Designing a nanobody against a fish pyrin domain protein

The target is a pyrin domain-containing protein from the fish Salarias fasciatus. The binding site combines helical surfaces with a loop and mixes hydrophobic and charged side chains.

Target sequence: MVSKMSSDPEVLLGILDQLLEDDFKRFKFHLSNIGVFEGCRAIPAGQLETLDKPDTARRIHQTYSNHAPELMKLVLEKIGKKHIWDEHTKKAPQPEGKHWKHKLV

Starting nanobody: DVQLVESGGGVVQPGGSLRLSCVASGYSLLFFSTGWYRQAPGKEREKVAHITLPGDTKYADSAKGRFTISRDESKNTVYLQMNSLRPEDTAAYYCRAVDIFGEVQYWGQGTLVTVSS

A model of the two together, with the target as the first chain:
């Protein structure tokens, strides 16, 4: 299932605003490690370490574009905060797609 | 669970081309680092190419300029277009998918590529 949630930085920021500071630090840690094991271009930890929530939301949008919402969901799940994603998105029903409409958990 | 199925291998003359496919089921390849590895008889398995989110690609030196990795999100498929094939490209080619955090990986069963006169 491909997420239909907007990748608009303001929408992404709304989700980040629900994180406590320690959780936001953990969020940035895992975000910076995406794909590093393959030598891929992730957002480097040094660049994220100093970013606040608005700048982080913009960087995620710039880096991942239309994939940013599903990526955010995966990182939130990694830090045990998937409920924040679920609460934020329960007002946006999913379209009637049929391929891989399954648990991203 | 994720399952990977490779196809497109075969016998081809030097200078020829083949397109390998790796179709995933059970999960979207978009959120995996997906790549191709190969193993020739008597040699260690080696990386050929990979593609990740947000679409970064990397190639082994032996593949640069001749092979192209790509992804079709709608078909949940990763391709390896192999051009200008040489006898030393003869190998079993394997698809590998690793989740975006590097914690879980899957391998296909492989597809054989033979380049001979």
């Amino acid at each position: 299932m491909v997420s239909k949630m907007s990748s608009d930085p303001e929408v992404l920021l709304g989700i980040l605003d629900q994180l406590l500071e320690d959780d936001f630090k953990r969020f940035k840690f895992h975000l910076s490690n995406i794909g590093v094991f393959e030598g891929c271009r992730a957002i480097p930890a040094g660049q994220l370490e100093t970013l606040d929530k608005p700048d982080t939301a913009r960087r995620i949008h710039q880096t991942y574009s239309n994939h940013a919402p599903e990526l955010m969901k995966l990182v939130l799940e990694k830090i045990g905060k998937k409920h924040i994603w679920d609460e934020h998105t329960k007002k946006a029903p999913q379209p009637e797609g049929k391929h891989w409409k399954h648990k991203l958990v | 669970d994720v399952q990977l199925v490779e196809s497109g291998g075969g016998v081809v003359q030097p200078g020829g081309s083949l397109r390998l496919s790796c179709v995933a089921s059970g999960y979207s390849l978009l959120f995996f680092s997906t790549g191709w590895y190969r193993q020739a008889p008597g040699k260690e398995r080696e990386k050929v190419a990979h593609i990740t989110l947000p679409g970064d690609t990397k190639y082994a030196d032996s593949a640069k300029g001749r092979f192209t990795i790509s992804r079709d999100e709608s078909k949940n498929t990763v391709y390896l277009q192999m051009n200008s094939l040489r006898p030393e490209d003869t190998a079993a080619y394997y698809c590998r998918a690793v989740d975006i955090f590097g914690e879980v990986q899957y391998w296909g069963q492989g597809t054989l590529v033979t380049v001979s006169s």

Numbering is sequential along each chain rather than by an antibody scheme, and residues belong to the nanobody unless marked as the target's. All structures and effects here come from computation and interface scoring, with none measured by experiment. Each candidate is built from, and compared with, the best design so far, called the parent.

1. What does P54L do in CDR2? The predicted effect is positive, and this candidate becomes the parent. Proline rested against target Y64, whereas leucine lies against target C40. Nearby, L53 gains a backbone hydrogen bond to target E38, as does the side of the interface around S33, though K47 loses its salt bridge to that residue. A more flexible backbone may help CDR2 settle against the target loop.

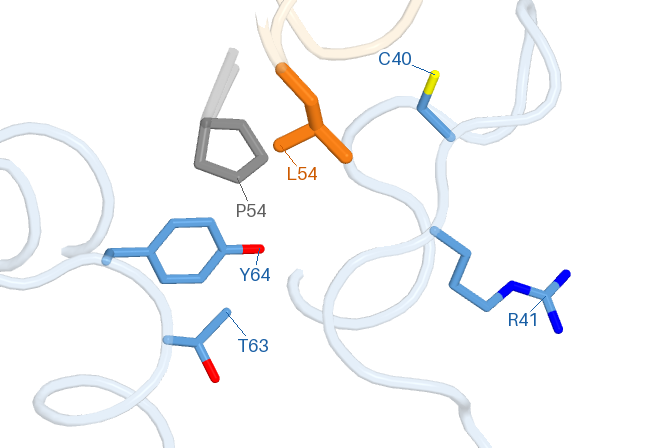
P54L beside target C40, R41, T63 and Y64, with the old side chain gray, the new one orange and target residues blue. In every panel, a dashed line is a polar contact in that particular model; some don't hold up in repeat predictions, and the text doesn't count them.

2. How does L30P fare in CDR1? The score is essentially unchanged, so the parent stays. Leucine only grazed target H67, and proline finds no lasting partner as the binding pose shifts. There was apparently little to lose.

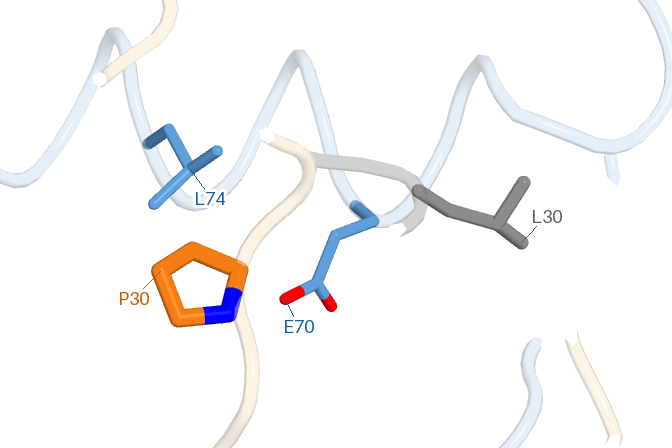
L30P near target E70 and L74, with the old binder overlaid on the new pose.

3. What follows from I100A, F101W and V104E together in CDR3? Predicted affinity is higher, and all three are carried forward. A100 gives up target L71 and L74 but keeps target I34 and the backbone hydrogen bond to target G35. W101 retains phenylalanine's partners, adds target N33 and L74, and hydrogen-bonds to the backbone of target H30. Position 104 has no stable contact either way. Tryptophan's larger ring and NH donor offer a plausible explanation, but no replacement is isolated here.

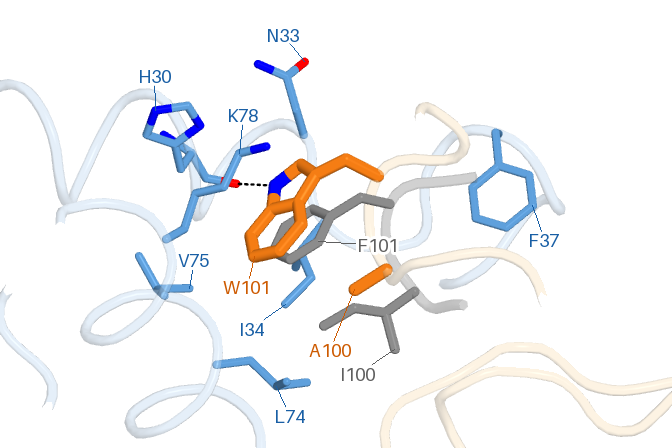
F101W and I100A among target H30, N33, I34, F37, L74, V75 and K78.

4. What if L53I in CDR2 is combined with A100I and W101F? This candidate is inferior by the score and is dropped. I100 recovers target L71 and L74, but F101 loses target N33, L74 and the hydrogen bond to target H30. I53 also loses target L71. The result fits a preference for the A100 and W101 pairing, although L53I may share responsibility.

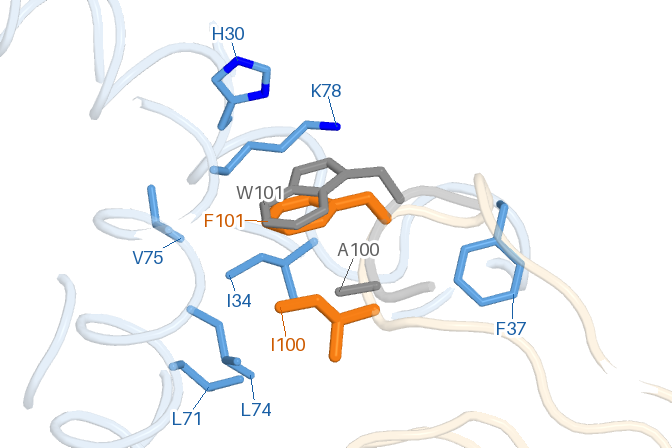
W101F and A100I with target H30, I34, F37, L71, L74, V75 and K78.

5. How do L53A, D99Y and A100S perform together? Predicted affinity is much lower, and the parent is kept. The candidate cannot be placed reliably on the target. In the parent, L53 meets target I34 and L71, A100 meets target I34, and D99 skims target F37. Lost hydrophobic contact or an altered CDR3 shape could be responsible.

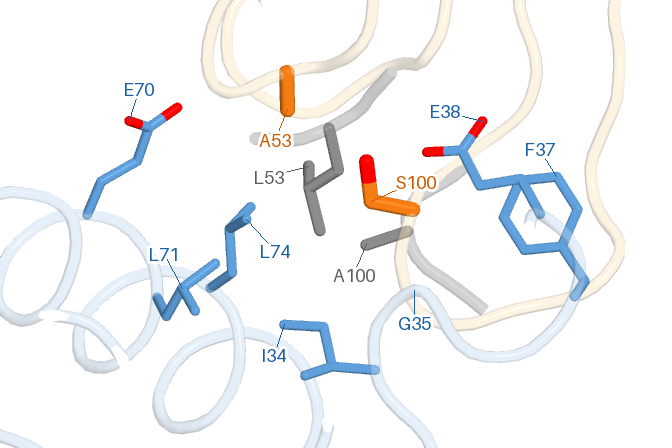
L53A and A100S overlaid on the parent's pose, near target I34, G35, F37, E38 and L71.

6. What comes of T52A, A100V and G102P? The predicted effect is strongly negative, so none is retained. Again no dependable binding arrangement emerges. Alanine shortens a side chain that lay against target E38 and C40, while valine and proline restrict CDR3 around W101. Their separate effects cannot be resolved here.

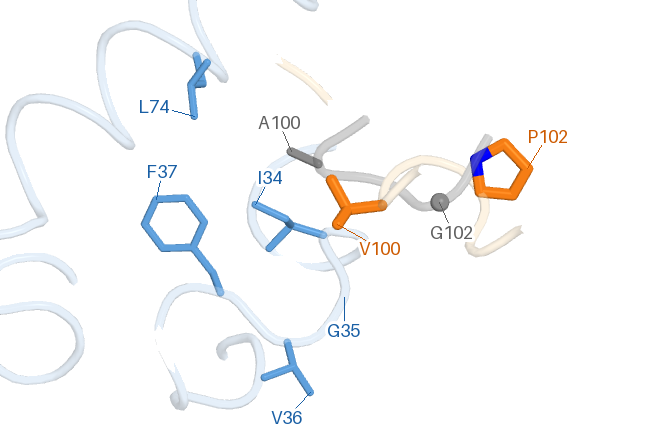
A100V and G102P near target I34, G35, V36, F37 and L74.

7. What happens with W101Y alone? Predicted affinity is lower, and tryptophan stays. Tyrosine still hydrogen-bonds to the backbone of target H30 but loses target L74 and V75. This suggests that the hydrogen bond is only part of the benefit, and that the broad indole ring matters for covering the hydrophobic helix surface.

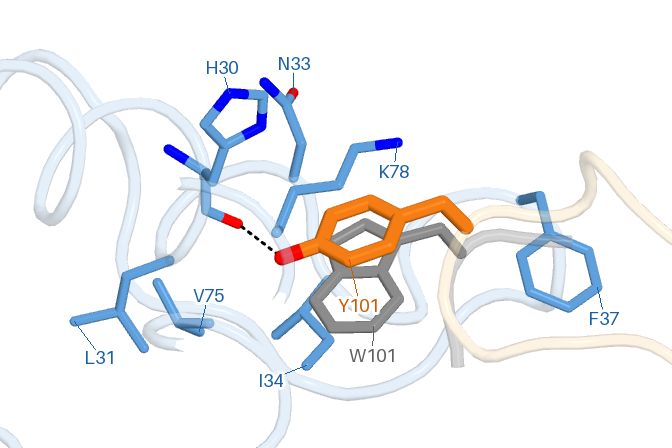
W101Y among target H30, N33, I34, V75 and K78.

8. And G102L by itself? It is far inferior by the score and is discarded. Glycine only brushed target F37, yet with leucine the complex cannot be modelled with confidence. CDR3 probably needs either glycine's backbone freedom or the space left by its missing side chain.

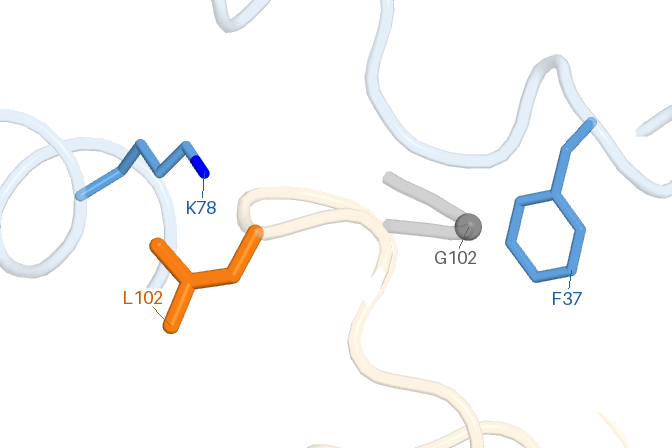
G102L overlaid on the parent's pose, near target F37 and K78.

9. What do L30Q, H50A and L54G do across CDR1 and CDR2? The predicted effect is neutral, leaving the parent in place. Q30 hydrogen-bonds to target H67, and A50 loses a faint contact with target E38. In this parent L54 reaches target C40, R41, Y64, H67 and L71, whereas glycine just grazes target C40. Gains in CDR1 may offset that loss.

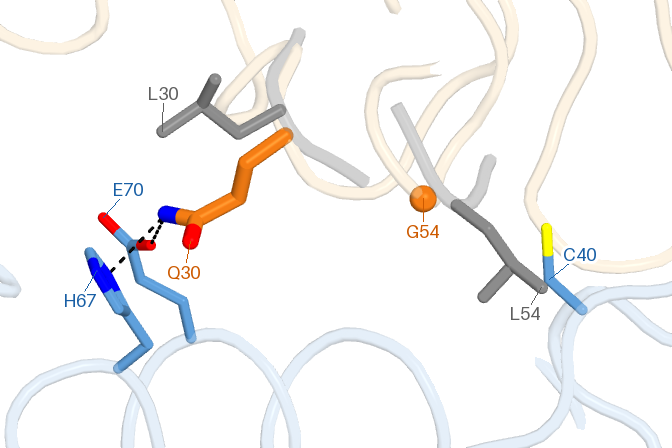
L54G and L30Q near target C40, H67 and E70, with the old binder overlaid on the new pose.

10. How does D99G affect the design? Predicted affinity is much lower, so aspartate remains. D99 had only a glancing contact with target F37, but without it the nanobody repositions. T52 loses target E38, and L53 loses both target I34 and its backbone hydrogen bond to target E38. Aspartate may therefore help shape CDR3, with consequences across the interface.

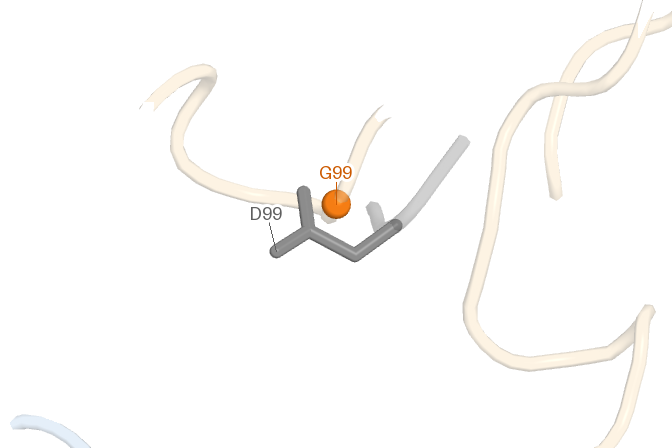
D99G, with no target residue close enough to be drawn.

11. What is the result of Y27I in CDR1? The candidate is superior by the score and becomes the parent. Tyrosine had no consistent partner, and isoleucine makes only marginal contact with target K101. The contacts do not explain the gain.

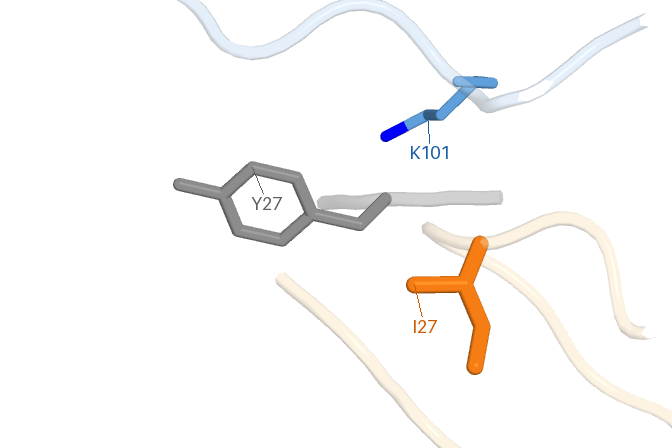
Y27I beside target K101.

12. What does T52S do in CDR2? Its predicted effect is strongly negative, and threonine is kept. Threonine sat firmly against target E38 and C40, which serine scarcely reaches, and L53 loses target L71. Since both residues carry a hydroxyl, threonine's methyl group probably supplies the needed fit.

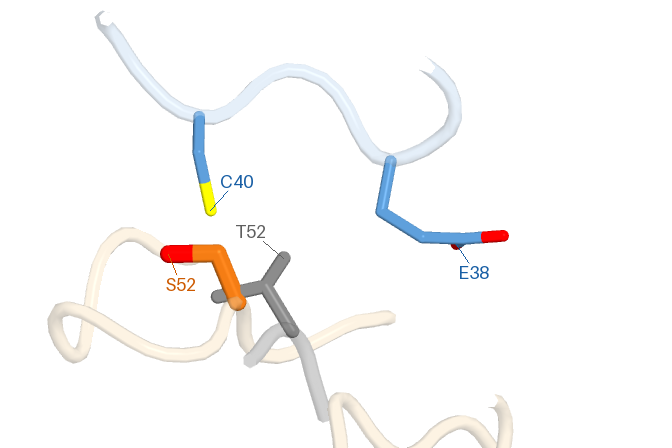
T52S beside target E38 and C40.

13. How do G26E, L54I and A100K fare together? Predicted affinity is much lower, and the parent stands. The binding geometry becomes uncertain. G26 lay lightly against target K101, L54 covered target C40 and its surroundings, and A100 met target I34. A long, charged lysine could fit poorly at that hydrophobic spot, but either other replacement could contribute.

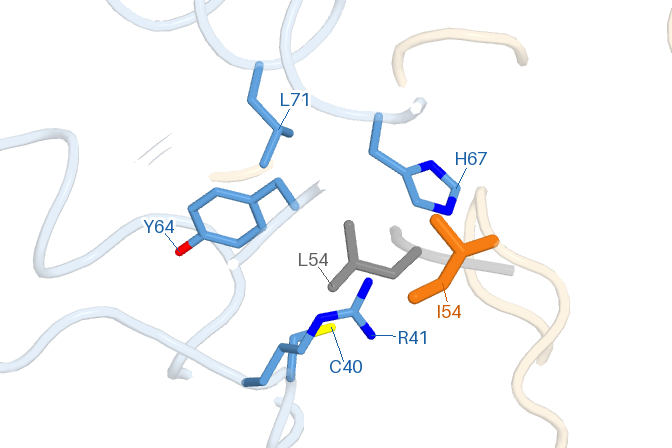
L54I overlaid on the parent's pose, among target C40, R41, Y64, H67 and L71.

14. What follows from L29V, L30P and F32L in CDR1? The predicted effect is positive, and this is the new parent. The pose shifts, and P30 now rests on target H67 where leucine had no regular contact. L32 gives up phenylalanine's contact with target H102, and position 29 remains unengaged. S28 gains hydrogen bonds to target E70 and F31 gains target Y64, while L53 loses target I34 and L71. L30P alone was neutral in an earlier parent, so the gain may reflect a joint reshaping of CDR1.

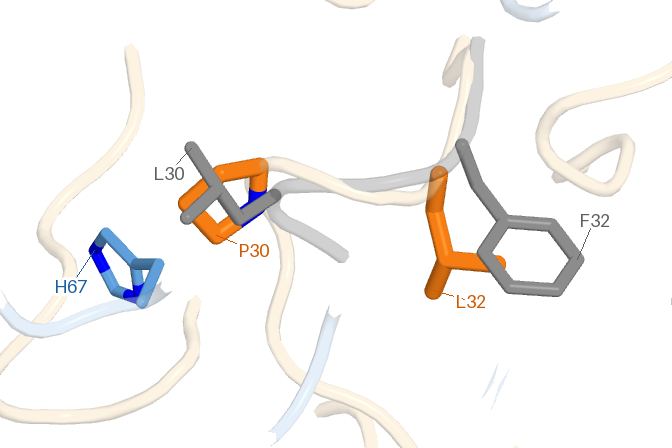
L30P and F32L with target H67, the old binder overlaid on the new pose.

15. What does S28E do in this CDR1? It is far inferior by the score, so serine stays. The hydrogen bonds to target E70 disappear, and glutamate merely brushes target L104. As the nanobody moves, P30 and F31 both lose target H67. Repulsion from target E70, together with the loss of serine's hydroxyl, is a likely cause.

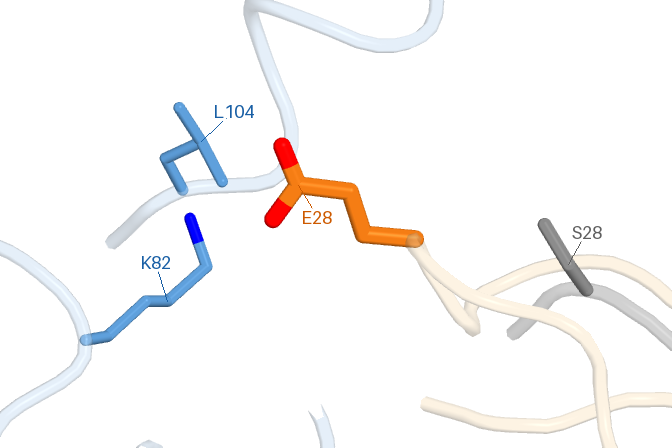
S28E near target K82 and L104, with the old binder overlaid on the new pose.

16. What about D99S in CDR3? Predicted affinity is much lower, and the parent is retained. Serine grazes target F37 just as aspartate did, yet the pose changes and T52 loses target C40. Together with the glycine result, this points to an indirect role for aspartate that a small polar substitute does not fill.

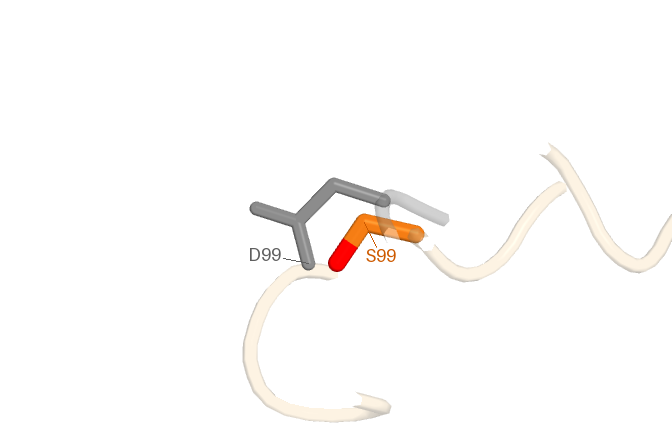
D99S, with no target residue near enough to appear.

17. How do S28K, F31R and G102I perform together? The predicted effect is strongly negative, and none is carried forward. No trustworthy complex is obtained. The replacements remove the serine bonded to target E70, put a charge where F31 covered target Y64, H67, E70, L71 and L74, and add bulk at the glycine beside target F37. Any of these could be responsible.

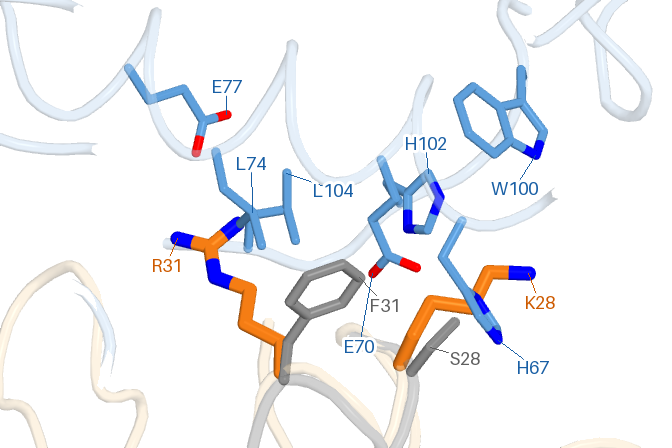
F31R and S28K overlaid on the parent's pose, near target H67, E70, L74 and E77.

The best design overall is candidate 14, which is far superior to the start by the score and has a confidently predicted interface. It carries Y27I, L29V, L30P, F32L, P54L, I100A, F101W and V104E.

Final nanobody: DVQLVESGGGVVQPGGSLRLSCVASGISVPFLSTGWYRQAPGKEREKVAHITLLGDTKYADSAKGRFTISRDESKNTVYLQMNSLRPEDTAAYYCRAVDAWGEEQYWGQGTLVTVSS

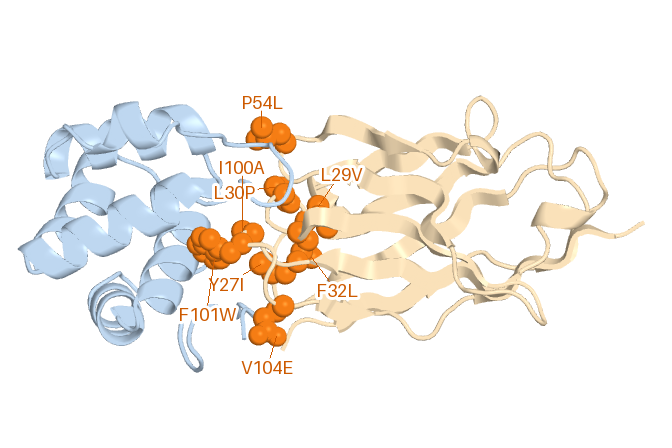
The final complex, with the target pale blue, the binder pale orange and side chains that differ from the start as orange spheres.

For this target, the predictions favor hydrophobic coverage of the helices and hydrogen bonding along the adjoining loop. In CDR3, they favor tryptophan at 101, spanning target H30, I34, L74, V75 and K78. Beside it, a small A100 bonds to the backbone of target G35, V98 meets target F37, and E103 pairs with target K78. In CDR2, they favor threonine at 52 against target E38 and C40, with the L53 backbone bonding to target E38 and leucine at 54 against target C40. In CDR1, the favored design has a small hydroxyl side chain at 28 for target E70, P30 against target H67, aromatic F31 across the helix, and S33 bonding to target E38.

The predictions argue against an acidic residue at 28, trimming T52, a smaller ring at 101, and bulk at 102. They also favor keeping D99, which, like G102, makes little contact with the target yet appears important for holding the binding pose.